# A nanobody against Staphylococcus YvcP

The target is the two-component response regulator YvcP from Staphylococcus.

Target sequence: MQQNHCELLLDAAKLKFNEETIDLTHTELQIMHSLFQNKGKFVSRNALIEKCWESEHFIDDNTLAVNITRLRKKLQKLGLTDFIETKKNVGYRVGDV

Starting nanobody, numbered sequentially along the chain: QVQLQESGGGLVQAGGSLRLSCAGSGRTSGIDLMAWFRQAPGKEREFVSSIARDETRIYYRDSVKGRFTIARDNAANAVYLQMNSLKPEDTAVYYCAALDADIHKSYWGQGTQVTVSS

Predicted complex (target, then binder):
Amino acid sequence: MQQNHCELLLDAAKLKFNEETIDLTHTELQIMHSLFQNKGKFVSRNALIEKCWESEHFIDDNTLAVNITRLRKKLQKLGLTDFIETKKNVGYRVGDV
Amino acid sequence: QVQLQESGGGLVQAGGSLRLSCAGSGRTSGIDLMAWFRQAPGKEREFVSSIARDETRIYYRDSVKGRFTIARDNAANAVYLQMNSLKPEDTAVYYCAALDADIHKSYWGQGTQVTVSS
């Protein structure tokens, strides 16, 4: 999947930007998959938790917040600052701003 | 196809208890995870609790830990939610869900109303 020159490589569990890649945990992959499928739209915390449950991986709100922080750090290493947008009481978004 | 039917909802005073039941029928052999979700008016559906077929992988949302207990009877193809110390914020339609991970398909019941009055 590709968003703003960033690709999500589902089979490899990696993010790719330009020629650089970084590994994702299974939880990070499921979160990013949901965000990329809904590019330009906010995805709620409840929707992300349900998506993870559908992939046989439960997370709570605290674990979701930790994984978003880890994803932001990984995206920053690829040179993508502010790639994940948070809107308080709405959710998370990637892509079209 | 898997069919799920919830029961046991109703009106209860704050601090009270209810026990929800969910009966599964159809091709249940592929079902590992079963869960309860809930939806209050004007809000989106949210996870409450989940239990695996092995009955040891059990999960709760933080706001219900210590008050709600999920249980499963594999012989009866049923899942239960014991709800104690109920609060008005627990008011919602409660949905039973089942996951067949092999085909990536979730099944949902029609819901049972739980109303907690102050």

Every structure and binding effect here is a computed prediction rather than a measurement.

## The loops facing target W53 and E56

Suppose the nanobody carried L33I, L99M and A101G. Would it bind more poorly? Yes, it is predicted to bind far more poorly. In the parent, the best design so far, CDR1's L33 rests against target W53 and E56, while in CDR3, L99 meets W53 and E54 and A101 meets E56. The variant cannot be placed reliably, so no single substitution can be blamed.

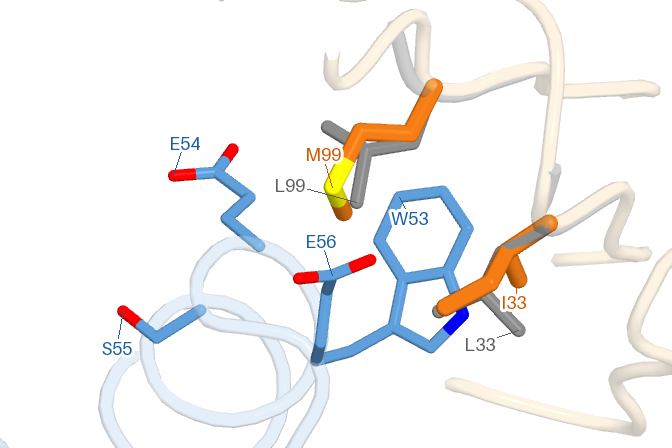
L99M and L33I are overlaid on the parent's pose near target W53, E54 and E56, with old side chains gray, new ones orange and target residues blue. The close-ups each come from a single predicted structure, whose polar contacts are dashed; the description keeps to bonds found in a majority of the models.

Would I regret ordering L33F with S50M? Probably; predicted binding is much worse, with no trustworthy pose. The parent's S50, in CDR2, hydrogen-bonds to target W53, which binder L33 also touches. Two larger side chains may crowd that ring, and methionine lacks serine's hydroxyl.

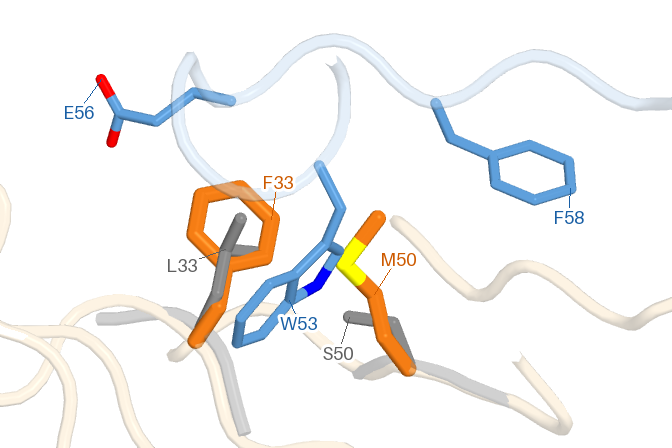
L33F and S50M are overlaid on the parent's pose beside target W53, E56 and F58.

Could L33A, Y59V and S106P weaken the interaction? Unlikely; they are predicted to strengthen it, and this variant becomes the parent. Binder position 33 trades target W53 and E56 for F58. In CDR2, V59 keeps target F58 and adds I59. In CDR3, P106 lies against target W53 and E54, where serine only grazed E54. Binder K65 also gains a salt bridge to target D60, although binder F47 and A101 lose some packing. Compact nonpolar side chains may fit the target's rings better, but the three share the credit.

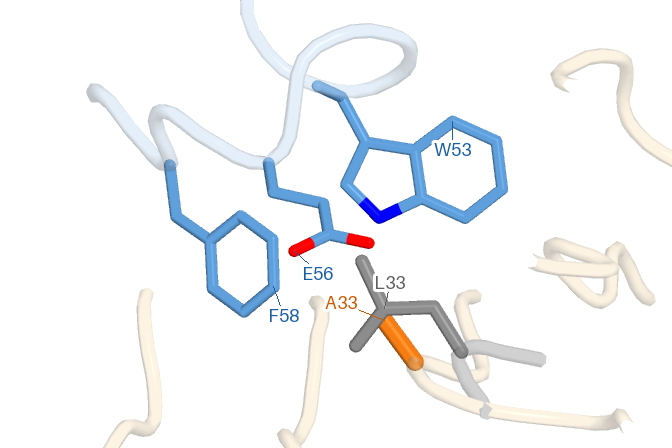
L33A is shown with target W53, E56 and F58.

## The binder surface around target W53

How should D32W, A35T and S50Y together rank against the parent? Far below it in predicted binding. Binder position 32 leaves the like-charged target E56, and binder T35 still touches target W53. Tyrosine replaces serine's hydrogen bond with packing against target I49, W53 and D60. The nanobody sits differently, suggesting that the original arrangement cannot hold the added bulk.

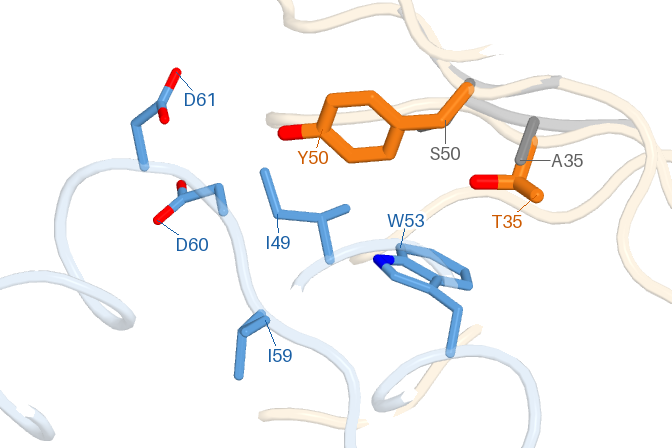
S50Y and A35T appear near target I49, W53 and D60, with the parent overlaid on the new pose.

Suppose A33L and L99P were present. Would binding suffer? Yes, severely, in the prediction. Both positions keep their partners and add target E56, but binder S50 loses its hydrogen bond to target W53, and framework W108 leaves target E50. Proline's rigid backbone may reshape CDR3 at their expense.

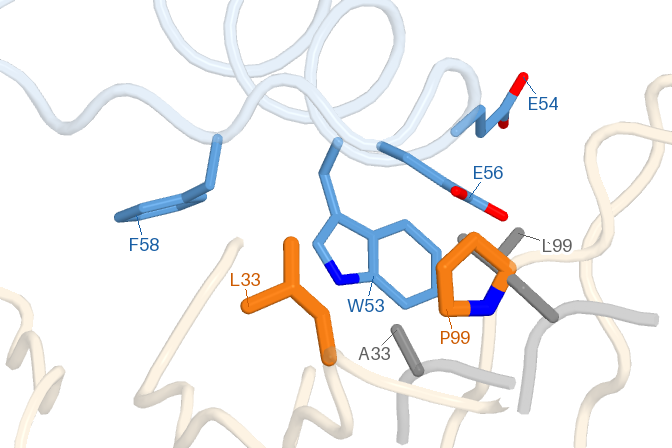
L99P and A33L are shown with target W53, E54, E56 and F58.

Would I regret ordering A35L with S50R? Probably; modelled binding falls sharply, and no dependable pose emerges. Both parent residues are small and touch target W53, so leucine and a long, charged arginine may not fit.

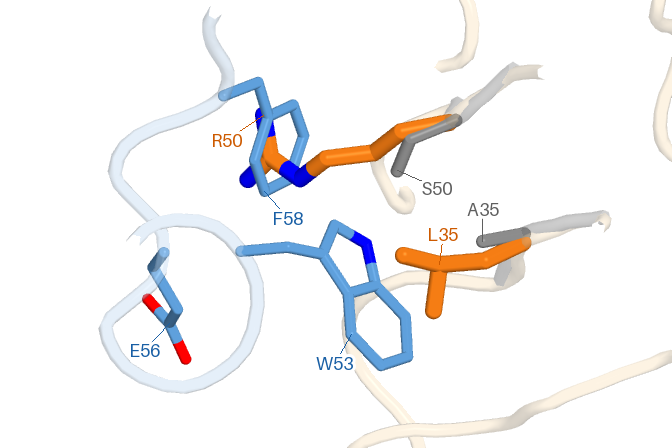
S50R and A35L are overlaid on the parent's pose near target W53, E56 and F58.

Could R57W and A97I weaken the interaction? Yes, the expected loss is large. The parent's R57, in CDR2, leans on target F58, and its A97, in CDR3, on target W53. The variant's placement is uncertain, but branched isoleucine may need more room than alanine's methyl occupies.

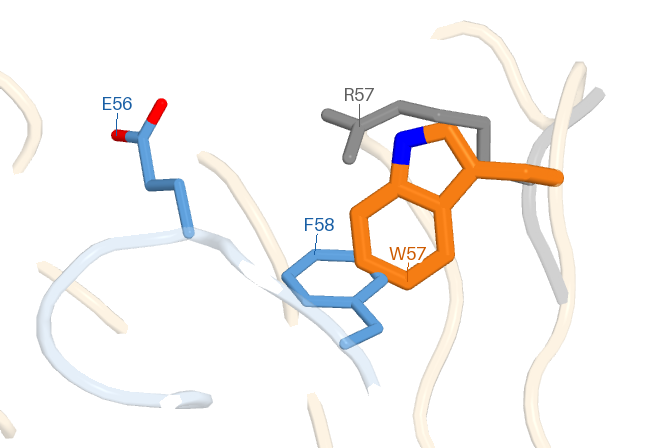
R57W is overlaid on the parent's pose beside target E56 and F58.

Where should S50I with A52P rank? Far below the parent in computed binding. Isoleucine cannot keep serine's hydrogen bond to target W53, and meets target E50 and E54 in a shifted pose. Proline gives up alanine's faint contact with target F58, and binder W108 loses target E50.

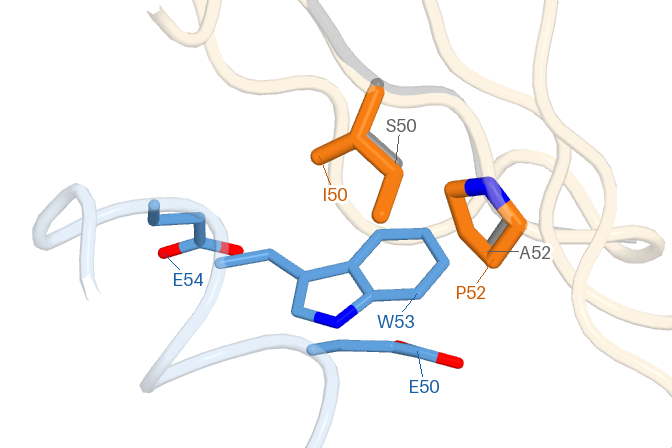
S50I and A52P appear near target E50, W53 and E54, with the parent overlaid on the new pose.

Suppose we had D32E and A97L. Would this be a poorer binder? Yes, it is predicted to be far poorer, with no settled pose. Glutamate retains the negative charge that faces target E56 in the parent, and leucine may overfill the space beside target W53.

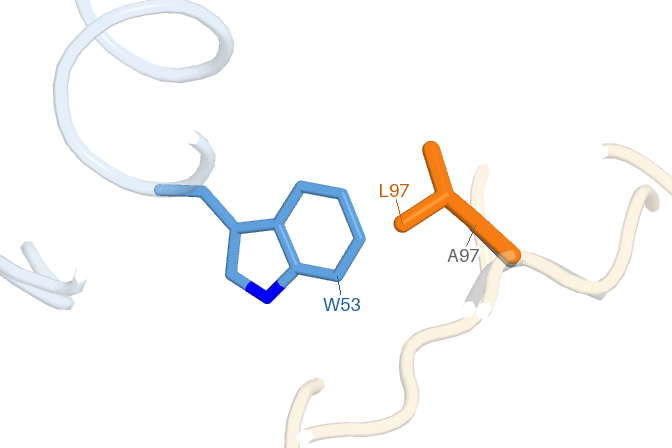
A97L is overlaid on the parent's pose beside target W53.

## CDR1 and CDR2 along target W53 to D60

Would I regret ordering S50N with I51F? No, predicted binding improves, and this variant becomes the parent. Binder N50 keeps the hydrogen bond to target W53 and the contact with F58, and now also packs against W53. Binder F51 makes no lasting contact, where isoleucine brushed target F58, while binder L99 gains F58. Asparagine's modest, neutral amide plausibly fills space while preserving the bond, though phenylalanine could help indirectly.

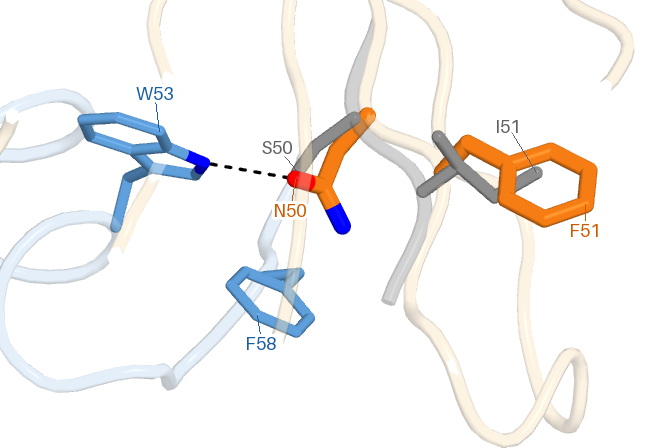
S50N and I51F are shown with target W53 and F58.

Could D32P and H104F weaken the interaction? Yes, they are expected to. Proline removes the repulsion with target E56, which gains a salt bridge to binder R53, but binder A33 and L99 both lose target F58. CDR3 position 104 has no consistent contact before or after. The lost packing may outweigh the better charge match.

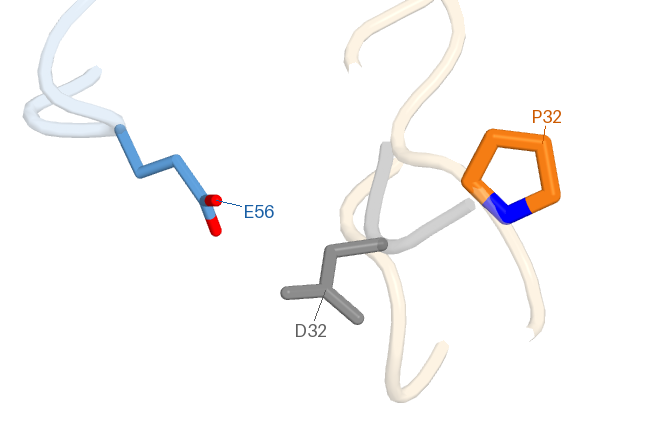
D32P is shown with target E56.

How should D32E with A35M rank? Far below the parent in predicted binding, and without a reliable pose. Binder position 32 stays acidic, while methionine puts a long chain where alanine met target W53, so crowding is again plausible.

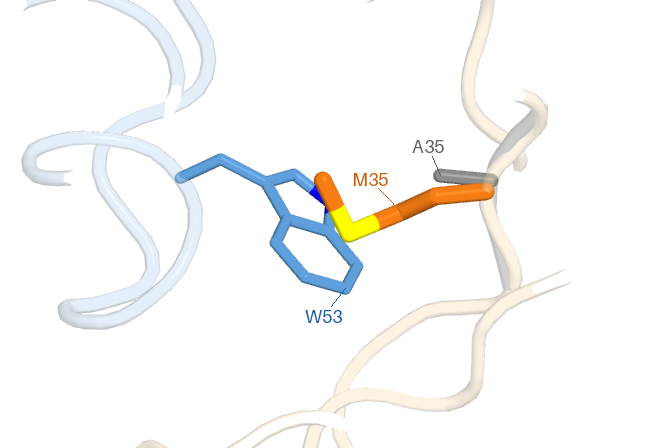
A35M is overlaid on the parent's pose beside target W53.

Suppose D32E came with V59Q. Would binding be poorer? Yes, according to the prediction. Binder E32 only skims target E56. The parent's V59 touches target F58, I59 and D60, whereas glutamine keeps only F58, suggesting that a short, branched hydrophobe fits better. Gains elsewhere, including a hydrogen bond from binder R61 to target N46, apparently do not compensate.

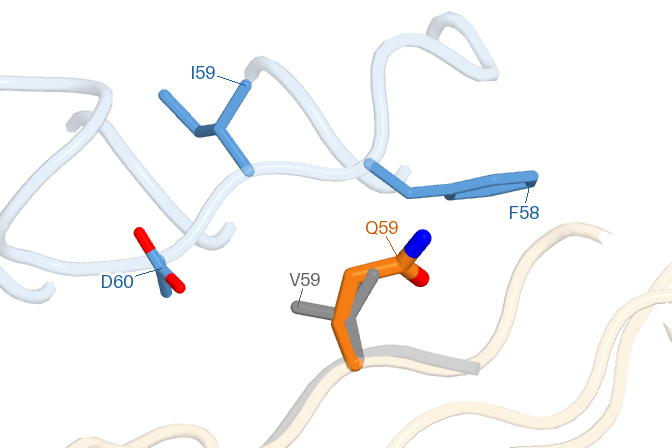
V59Q is shown with target F58, I59 and D60.

Would I regret ordering A35Q, N50D and L99K? Probably; computed binding is far worse, and the pose is unresolved. All three parent residues touch target W53. Burying polar or charged groups against that ring would mean stripping away their water, a likely cost.

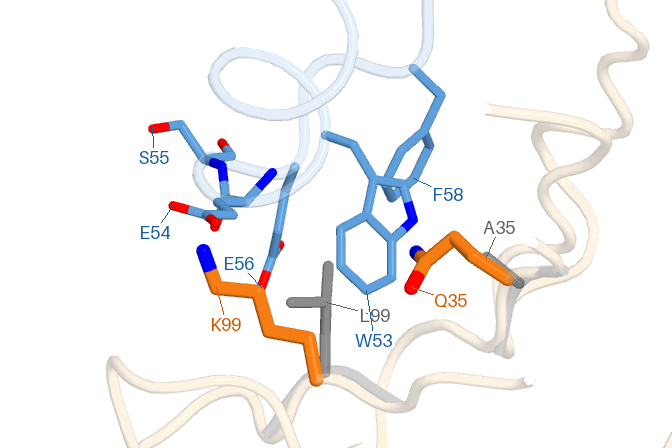
L99K and A35Q are overlaid on the parent's pose near target W53, E54 and F58.

Could A35H, V59L and A101N weaken the interaction? Yes, greatly, as modelled. Histidine touches target W53 and adds F58, leucine loses target D60, and asparagine, like alanine, hardly reaches target E56. Binder R53 gains contacts, including a salt bridge to E56, but binder A33 loses F58 and binder N50 loses its bond to W53. Histidine may be displacing its neighbours around the rings.

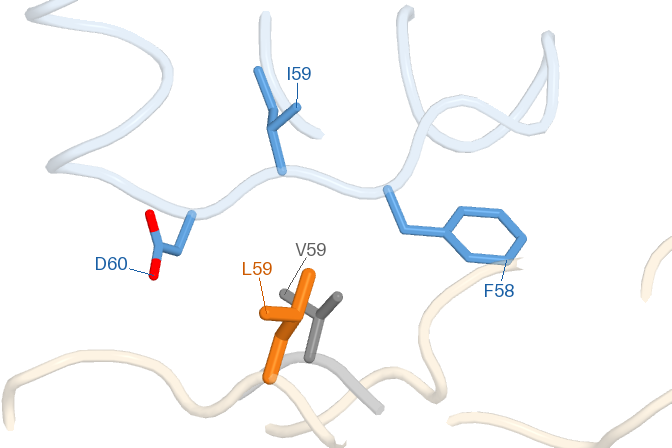
V59L is shown with target F58, I59 and D60.

## CDR3 against target W53 and E54

Where should N50M, A97F and L99M together rank? Far below the parent in expected binding. Binder M50 keeps its packing but loses the hydrogen bond. Binder F97 still touches target W53, while M99 trades W53 for target E56. Binder H104 gains a hydrogen bond to E56, but framework F37 loses target E50 and framework E44 loses its bond to target N46. Extra bulk in the centre may unseat the framework.

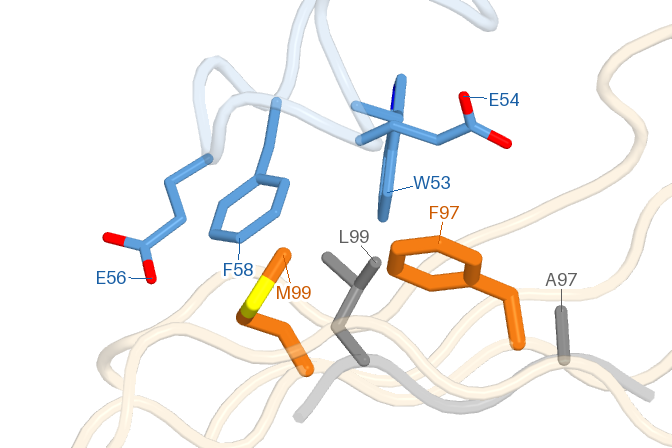
L99M and A97F are shown with target W53, E54, E56 and F58.

Suppose A52S, L99F and P106V were present. Would the nanobody bind more poorly? Yes, the predicted drop is large. In the parent, A52 touches target F58, while L99 and P106 both cover target W53 and E54. The substitutions may disturb that fit, but without a credible pose the cause stays open.

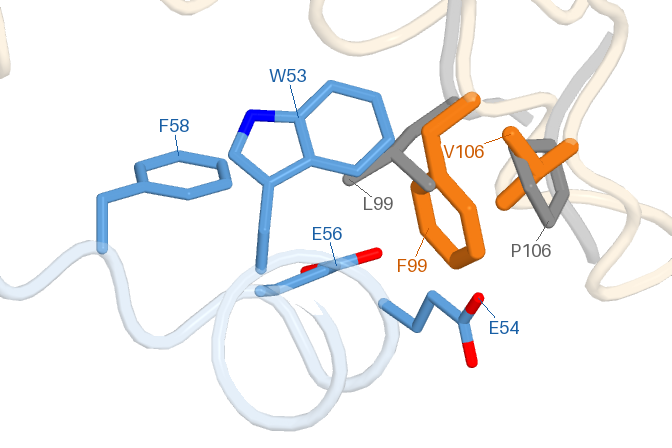
L99F and P106V are overlaid on the parent's pose near target W53, E54, E56 and F58.

Would I regret ordering D32G, A101V and P106M? Probably; modelled binding is much worse. Glycine removes the like charge near target E56, valine settles against E56, and methionine keeps proline's partners. Yet target W53 loses both its hydrogen bond to binder N50 and its contact with binder A97, which may matter more.

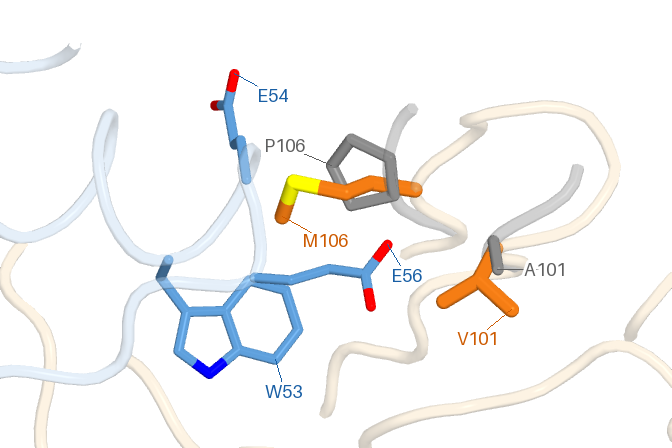
P106M and A101V are shown with target W53, E54 and E56.

## The whole interface

The best design carries L33A, S50N, I51F, Y59V and S106P, and is predicted to bind far better than the start, with a confidently modelled interface.

Final sequence: QVQLQESGGGLVQAGGSLRLSCAGSGRTSGIDAMAWFRQAPGKEREFVSNFARDETRIVYRDSVKGRFTIARDNAANAVYLQMNSLKPEDTAVYYCAALDADIHKPYWGQGTQVTVSS

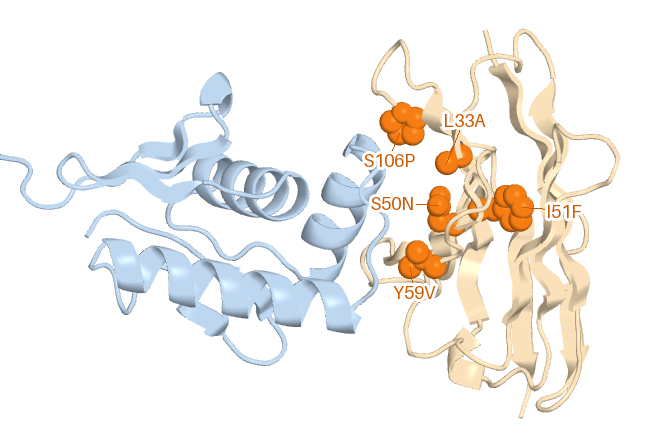
The final complex shows the target in pale blue and the binder in pale orange, with side chains that differ from the start as orange spheres.

So what does this target want? The predictions favor a close fit around its W53 and F58: small alanines at binder positions 33, 35, 52 and 97, a neutral hydrogen-bonding asparagine at 50, and nonpolar V59, L99 and P106. Around that core, framework E44 hydrogen-bonds to target S44 and N46, framework F37 and W108 touch target E50, and framework R45 and K65 form salt bridges to target E50 and D60, respectively.

The predictions disfavor enlarging binder positions 35 or 97, placing charge against target W53, or sacrificing its hydrogen bond. No variant that removes the binder's D32 charge comes out ahead, despite the nearby target E56. Because every variant combines substitutions, each preference for a single position remains an inference.